# Designing a minibinder for a ParB/Spo0J HTH domain-containing protein

The target is a ParB/Spo0J HTH domain-containing protein, or possibly one domain of it.

Target sequence: MMKAETAAKKLGILLSAAPDSFTAEPISREQLDGILADPPAWLVELRANGPHPRPVVAARLGVSISGLNRAEMTEPLTTAEIKHLLETKPQWLVVERATQHEVREEQIRVKNAQAGKEALAKEAAKKDSSKKHTK

Starting binder: SARLIIESIIPYLHPNSKKYARELVEEYVKAEDEDEEDVIAEEMYEVLFELPQEIRKLFVEAVRLLKRAQ

Backbone model:
Amino acid sequence: MMKAETAAKKLGILLSAAPDSFTAEPISREQLDGILADPPAWLVELRANGPHPRPVVAARLGVSISGLNRAEMTEPLTTAEIKHLLETKPQWLVVERATQHEVREEQIRVKNAQAGKEALAKEAAKKDSSKKHTK
Amino acid sequence: SARLIIESIIPYLHPNSKKYARELVEEYVKAEDEDEEDVIAEEMYEVLFELPQEIRKLFVEAVRLLKRAQ
């Protein structure tokens, strides 16, 4: 059995917005799997419209949770509120979207550089082995 | 120690993220099962997003060790 809070996080929803029938008792893994496989109407509606928990808000805005914290965006937001922010592009959102983009590009560049180092090392080892077998 | 590692990383976060990160550590320690631990750990990675990947991994691993030591 898992806490309703944990199940809500796995479903990507705000616990306080879920119906009392969901929040009244702990949820088994089998019950959660059933909800995921055949979402009830309340879950479909909540996932579509919110209000959304902060991790979902961050993802939909294209920022990090740390970016929301810097902007003091501590409240859940609805889909309409998220859409409004994406349309009006307040300065903090522009800055934080750029920050996330730069961090992700740096992460990709570091990953690619490491992969290239490993590929060169592998090729050097292969070339050395090939020379040993070439008469 | 695990606690020392955690406390050495938190000061690099924005003040609003420091409080959030400390709350997540306490929630992880109190977690009753692996599913709860997993969702909290995923949230830790998002709060630490701007730190180098190795530091994020180190932080999360230190929190796991802290809990096992209890």
């Amino acid at each position: 059995m898992m806490k309703a809070e944990t199940a809500a996080k796995k479903l990507g929803i705000l616990l306080s917005a879920a119906p009392d029938s969901f929040t009244a008792e702990p949820i088994s893994r089998e019950q959660l799997d059933g909800i995921l496989a055949d979402p009830p109407a309340w879950l479909v509606e909540l996932r579509a419209n919110g209000p959304h928990p902060r991790p979902v808000v961050a993802a939909r805005l294209g920022v990090s949770i740390s970016g929301l914290n810097r902007a003091e965006m501590t409240e859940p937001l609805t889909t309409a509120e998220i859409k409004h922010l994406l349309e009006t592009k307040p300065q903090w959102l522009v800055v934080e979207r750029a920050t996330q983009h730069e961090v992700r590009e740096e992460q990709i560049r570091v990953k690619n550089a490491q992969a290239g180092k490993e590929a060169l090392a592998k090729e050097a080892a292969k070339k050395d082995s090939s020379k040993k077998h070439t008469k | 120690s695990a606690r020392l590692i955690i406390e050495s990383i938190i000061p690099y976060l924005h003040p609003n993220s420091k409080k959030y990160a400390r709350e997540l550590v306490e929630e992880y320690v109190k977690a009753e099962d692996e599913d709860e631990e997993d969702v909290i750990a995923e949230e830790m990675y998002e709060v630490l997003f701007e730190l180098p990947q190795e530091i994020r991994k180190l932080f999360v691993e230190a929190v796991r060790l802290l809990k096992r030591a209890q």

All structures and outcomes described here are computed predictions, plausible but unverified by experiment.

## The loop after helix 3 and the surrounding helices

Q: Which better describes the binder's Phe49→Met variant: a stronger predicted binder than the starting design, or a weaker one?

A: Neither; it is predicted to bind about equally well. From the loop after helix 3, Phe49 rests against target Ser64, Gln100, Val103 and Arg104. Methionine keeps only Ser64 and Val103, suggesting that a long, flexible nonpolar chain can do much of the ring's job. Elsewhere the changes are mixed: binder Asn16 gains a hydrogen bond to target Glu72, for example, while binder Glu27 nears the like charge of target Glu5. Phe49 stays.

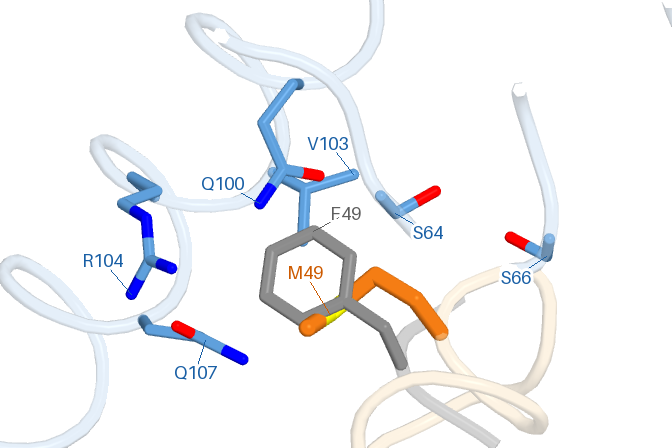
Phe49→Met near target Ser64, Gln100, Val103 and Arg104, with the old side chain gray, the new one orange and target residues blue. Dashes in these pictures mark polar contacts in a single prediction; some don't hold up in repeat predictions, and the text doesn't count them.

Q: Is Arg56→Met tolerated without loss of predicted affinity?

A: Yes, with modelled affinity essentially unchanged. Both side chains only graze target Gln107 from the binder's helix 4, so the positive charge probably contributes little. The mutation is not kept.

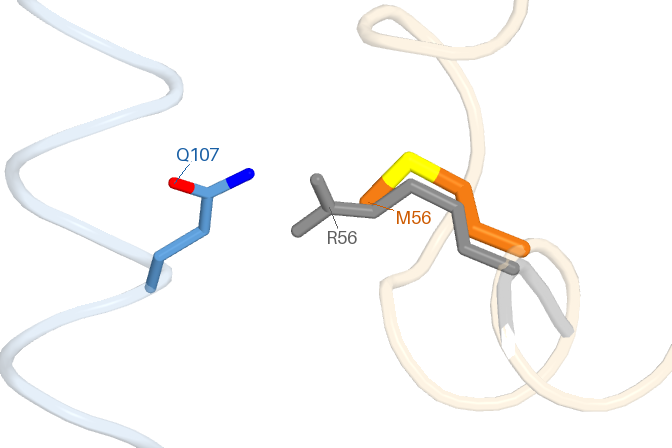
Arg56→Met beside target Gln107.

Q: In predicted binding, is Ser17→Thr an improvement or a regression?

A: Neither; it performs on par. Threonine retains a hydroxyl and preserves this helix 2 position's hydrogen bond to target Asn69. New contacts appear elsewhere, including a hydrogen bond from the binder's Val47 backbone to target Ser66, but bring no clear benefit. Ser17 stays.

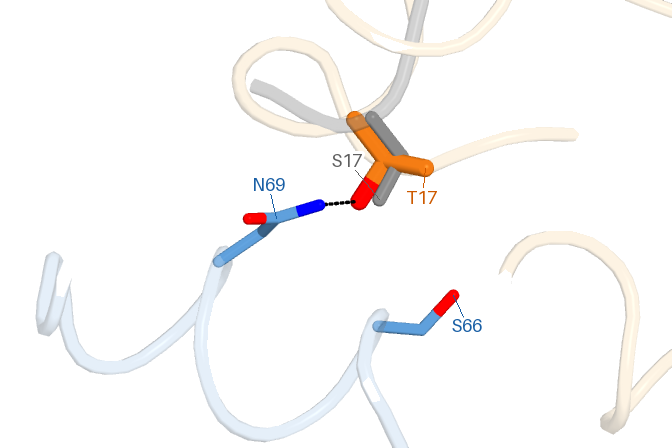
Ser17→Thr with target Ser66 and Asn69.

Q: Glu50→Asp: good idea or bad idea for binding?

A: Neither, really. Predicted binding holds steady. In the binder's loop, Glu50 forms a salt bridge with target Arg70 but lies near the negative target Glu96. The shorter aspartate keeps the bridge, avoids Glu96 and hydrogen-bonds to target Ser66. The shared negative charge seems to matter more than length, and Glu50 remains.

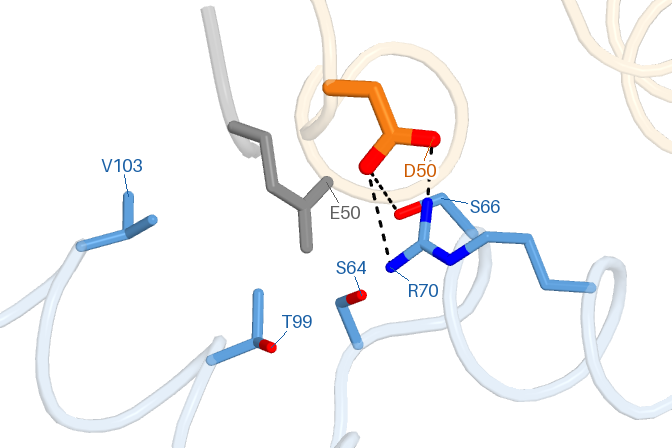
Glu50→Asp near target Ser64, Ser66 and Arg70.

Q: A quick check on Phe49→Leu: predicted gain, loss or wash?

A: A loss. The model cannot place this variant on the target with confidence, so there are no reliable new contacts to compare. Leucine is nonpolar, but may lack the reach of phenylalanine or methionine across target Ser64 and Val103. The starting design remains the best design so far.

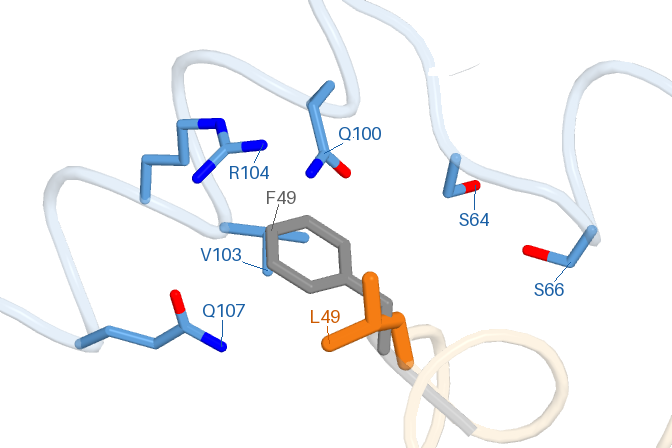
Phe49→Leu near target Ser64, Gln100, Val103 and Arg104.

## The end of helix 3 and the adjoining loop

Q: Is the Glu46→Asp variant expected to be a stronger binder than the best design so far, or a weaker one?

A: A stronger one, by prediction. Both side chains lie against target Ile65 from the binder's helix 3, so their own contacts do not explain the gain. A shorter chain may let the neighbouring loop settle more closely. In models of this design, the binder's Phe49 backbone hydrogen-bonds to target Gln107, and its Glu50 to target Ser64 and Ser66. This becomes the best design so far, and Asp46 is carried forward.

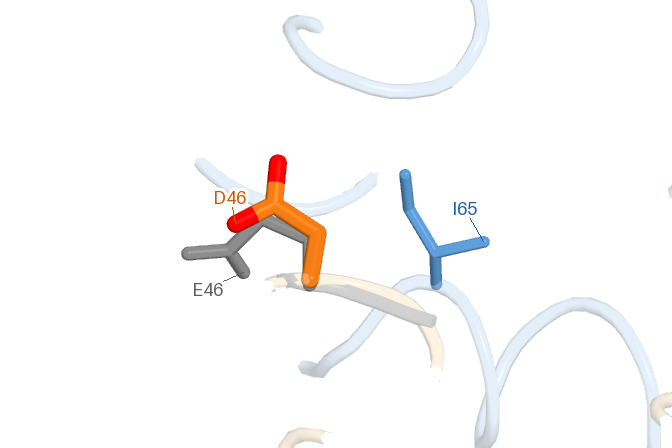
Glu46→Asp beside target Ile65.

Q: Is Phe49→Asn tolerated without loss of affinity?

A: No, predicted affinity falls. Asparagine touches target Ser64 and hydrogen-bonds to Gln100, but gives up Val103, Arg104 and the backbone bond to Gln107. Binder Glu50 also loses its bonds to target Ser64 and Ser66. A small amide appears to be a poor substitute for a broad nonpolar surface, and Phe49 stays.

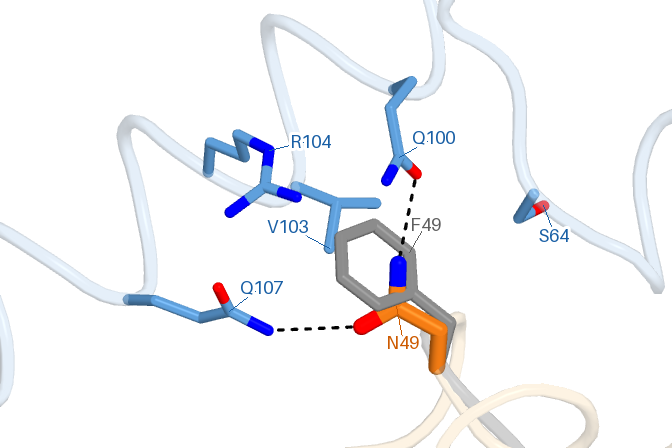
Phe49→Asn with target Ser64, Gln100, Val103, Arg104 and Gln107.

Q: In terms of binding, is Phe49→Glu an improvement or a regression over the best design so far?

A: A predicted regression, with no dependable bound arrangement. One possible reason is that a carboxylate is costly to strip of water where the ring covered target Val103. The mutation is dropped.

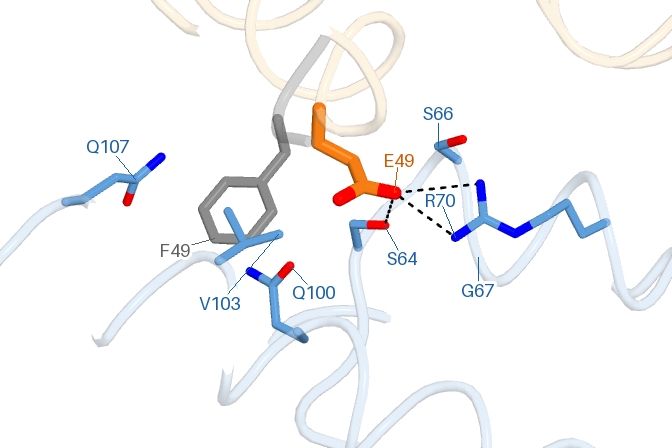
Phe49→Glu near target Ser64, Gln100, Val103 and Gln107.

## The start of helix 3

Q: Asp35→Leu: good idea or bad idea?

A: Bad idea, according to the model; predicted binding drops. Binder Asp35 touches target Met2 and Lys10 and forms salt bridges with Lys10 and Arg29. Leucine contacts Met2 and Arg29 but cannot pair with a charge. Binder Glu32 and Glu36 also lose their packing against target Lys3. Binder Glu27 gains a salt bridge to target Lys9, though it also nears Glu5. This positive patch seems to call for an acid, so Asp35 stays.

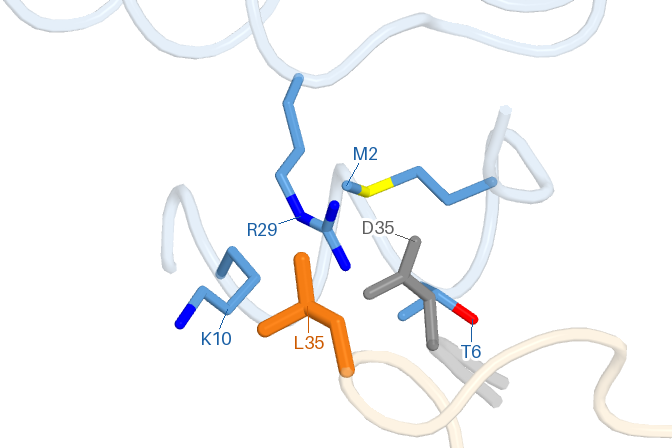
Asp35→Leu with target Met2, Thr6, Lys10 and Arg29.

Q: And Glu36→His: gain, loss or wash?

A: A predicted loss. Binder Glu36 lies along target Lys3 and forms a salt bridge with it, whereas the histidine variant's placement is too uncertain to interpret. Histidine is mostly uncharged at neutral pH, so losing the charge pair is a likely cause. Glu36 is retained.

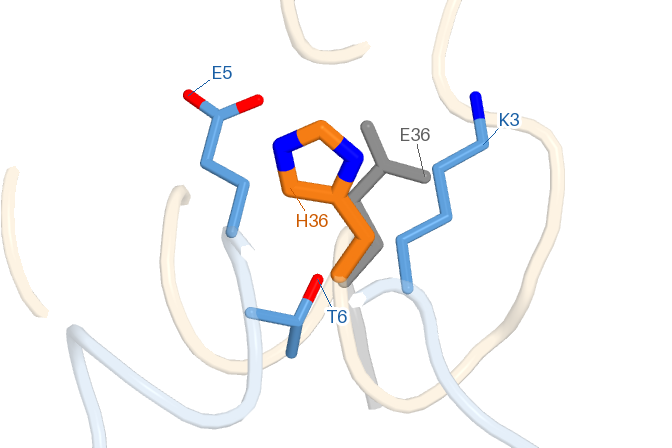
Glu36→His near target Lys3, Glu5 and Thr6.

## The loop facing target Arg70 and Val103

Q: Does Glu50→Trp make a stronger or a weaker predicted binder than the best design so far?

A: A much weaker one. Besides its salt bridge to target Arg70, binder Glu50 here hydrogen-bonds to Ser64 and Ser66 and touches Val103. With tryptophan, the model finds no convincing way to dock the binder. The large ring removes the charge and may crowd this polar site, and it is not adopted.

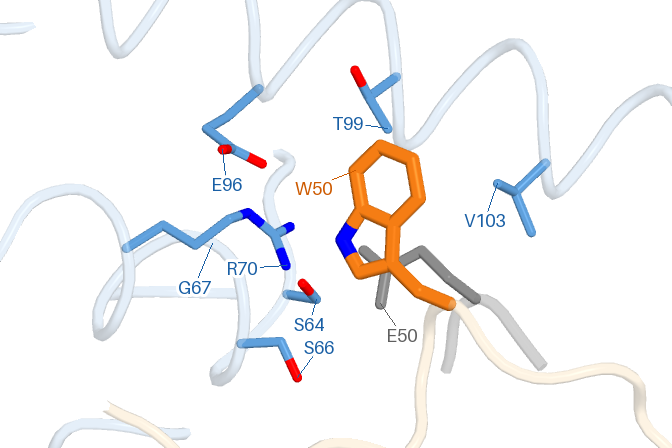
Glu50→Trp near target Ser64, Ser66, Arg70 and Val103.

Q: With Asp46 now in place, is Phe49→Leu tolerated without loss of affinity?

A: No, predicted affinity again falls. This time the complex can be interpreted: leucine only brushes target Ser64, Gln100, Val103 and Gln107, and binder Glu50 loses its hydrogen bond to Ser64. That supports the inference that nonpolar character is not enough without reach. Phe49 stays.

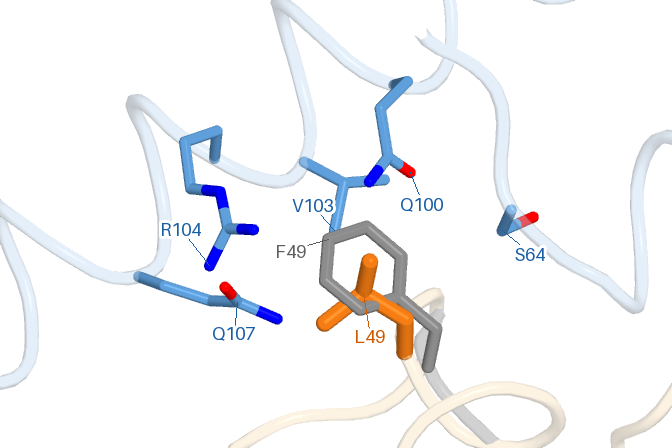
Phe49→Leu in the Asp46 design, with target Ser64, Gln100, Val103 and Gln107.

Q: Is Phe49→Gln an improvement or a regression in modelled binding?

A: A regression. Glutamine reaches target Val103 and hydrogen-bonds to Gln100, but loses Ser64, Arg104 and the backbone bond to Gln107. Binder Glu50 lets go of target Ser64 and Ser66, and a distant new salt bridge from binder Glu27 to target Lys9 does not compensate. Glutamine is about as long as methionine, which was tolerated in the starting design, so polarity is a likely drawback. The mutation is discarded.

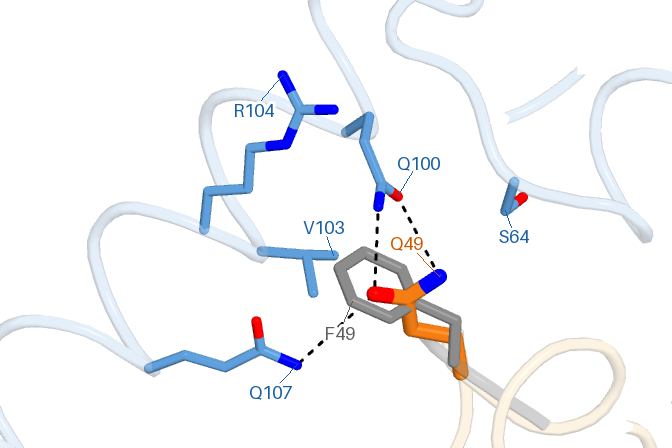
Phe49→Gln with target Ser64, Gln100, Val103 and Arg104.

Q: What about Phe49→Gly: good idea or bad idea for binding?

A: Bad idea; predicted binding declines, and the binder's position on the target becomes uncertain. Glycine leaves no side chain to cover target Ser64 and Val103, and may also loosen the loop. Phe49 remains.

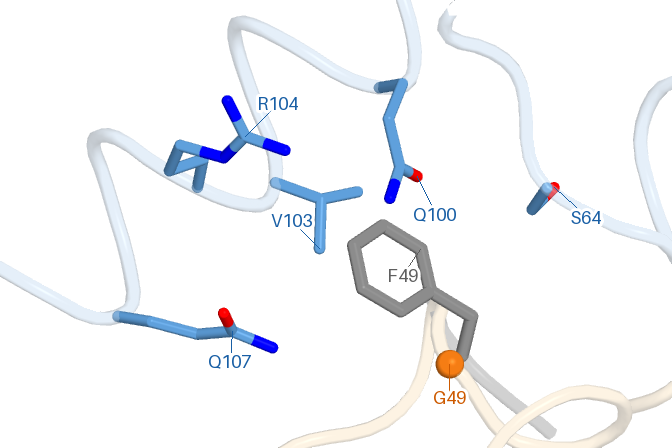
Phe49→Gly near target Ser64, Gln100, Val103 and Arg104.

Q: A quick check on Glu50→Tyr: gain, loss or wash?

A: A loss in predicted affinity. Tyrosine hydrogen-bonds to target Ser64 and Arg70 and lies against Ser66, Arg70, Thr99 and Val103, but the salt bridge is gone. Since aspartate was tolerated here and neither aromatic residue is, the charge pair with Arg70 appears to be worth more than extra surface. Glu50 stays.

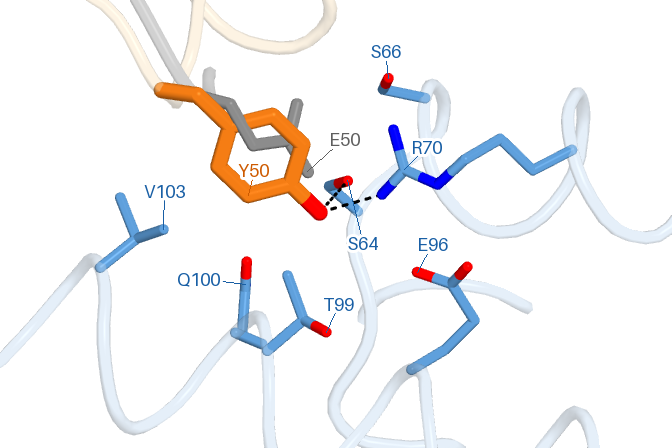
Glu50→Tyr with target Ser64, Ser66, Arg70, Thr99 and Val103.

## Helices 2 and 3

Q: Which better describes the Tyr20→Asp variant: a stronger predicted binder than the best design so far, or a weaker one?

A: A much stronger one. On the binder's helix 2, Tyr20 leans against target Ile65. Aspartate trades that contact for a salt bridge with target Arg54 and a hydrogen bond to Asn69, probably satisfying polar groups that the ring left unpaired.

Elsewhere, binder Asn16 gains a hydrogen bond to target Glu72, binder Glu27 pairs with target Lys9, and binder Glu36 touches target Thr6. Binder Glu50 loses its bonds to target Ser64 and Ser66, which suggests they are dispensable. Asp20 joins Asp46 in the best design so far.

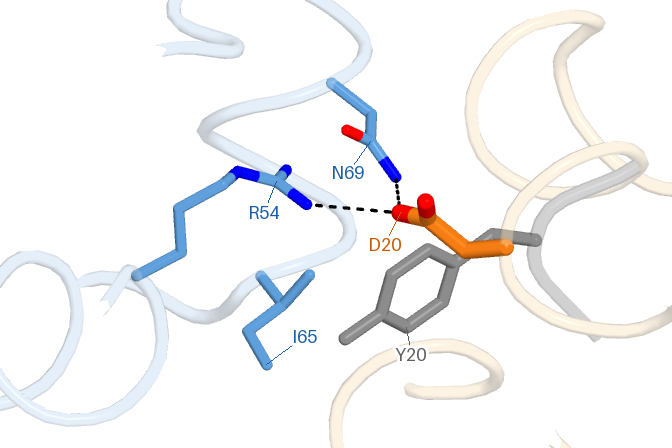
Tyr20→Asp with target Arg54, Ile65 and Asn69.

Q: Is Met44→Ile tolerated without loss of affinity?

A: No, modelled affinity decreases. Neither side chain makes a lasting contact with the target, so the interface offers no explanation. Isoleucine branches close to the backbone and might disturb helix 3 or the binder's internal packing. Met44 is kept.

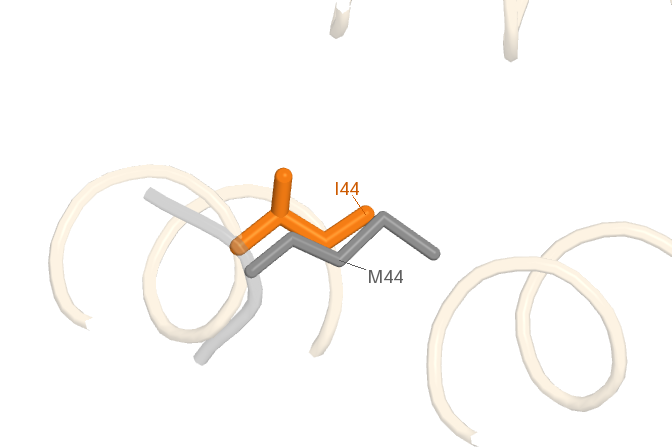
Met44→Ile in the binder, with no target residue close enough to be drawn.

## The complex as a whole

The best design overall carries Tyr20→Asp/Glu46→Asp. It is predicted to bind far better than the starting design, and its interface is modelled with confidence.

Final binder: SARLIIESIIPYLHPNSKKDARELVEEYVKAEDEDEEDVIAEEMYDVLFELPQEIRKLFVEAVRLLKRAQ

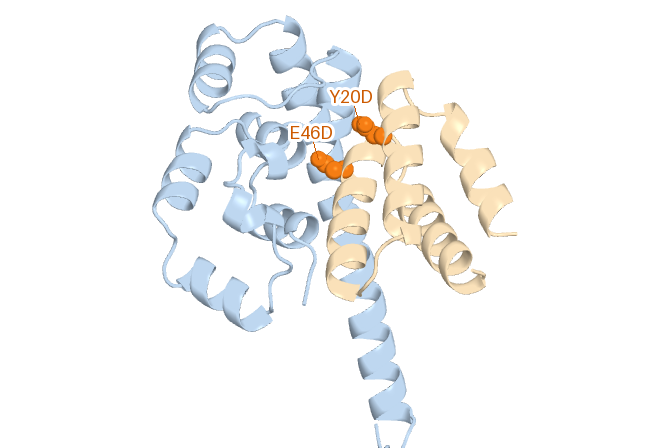
The final complex, with the target pale blue, the binder pale orange and the side chains that differ from the start as orange spheres.

## What the target wants from a binder

Above all, the predictions favor acidic side chains facing the target's positive charges. Binder Asp20 pairs with target Arg54, Asp35 with Lys10 and Arg29, Glu36 with Lys3, and Glu50 with Arg70, where aspartate also served in the starting design. Binder Glu27 and Glu43 both pair with target Lys9, although neither was varied.

At binder position 46, the predictions favor aspartate over glutamate. In the final model it sits against target Ser64 and Ile65 and hydrogen-bonds to the backbone of Ile65 and Ser66. Position 49 calls for a nonpolar side chain with enough reach to cover target Ser64 and Val103: phenylalanine, or possibly methionine. Around target Asn69, small polar binder residues supply hydrogen bonds, with Asn16 alongside serine or threonine at 17.

The predictions argue against uncharged replacements for the acids at binder positions 35, 36 and 50, especially tryptophan at 50. They also disfavor leucine, glycine and polar or charged residues at 49, and isoleucine at 44, even though that position makes no steady contact with the target.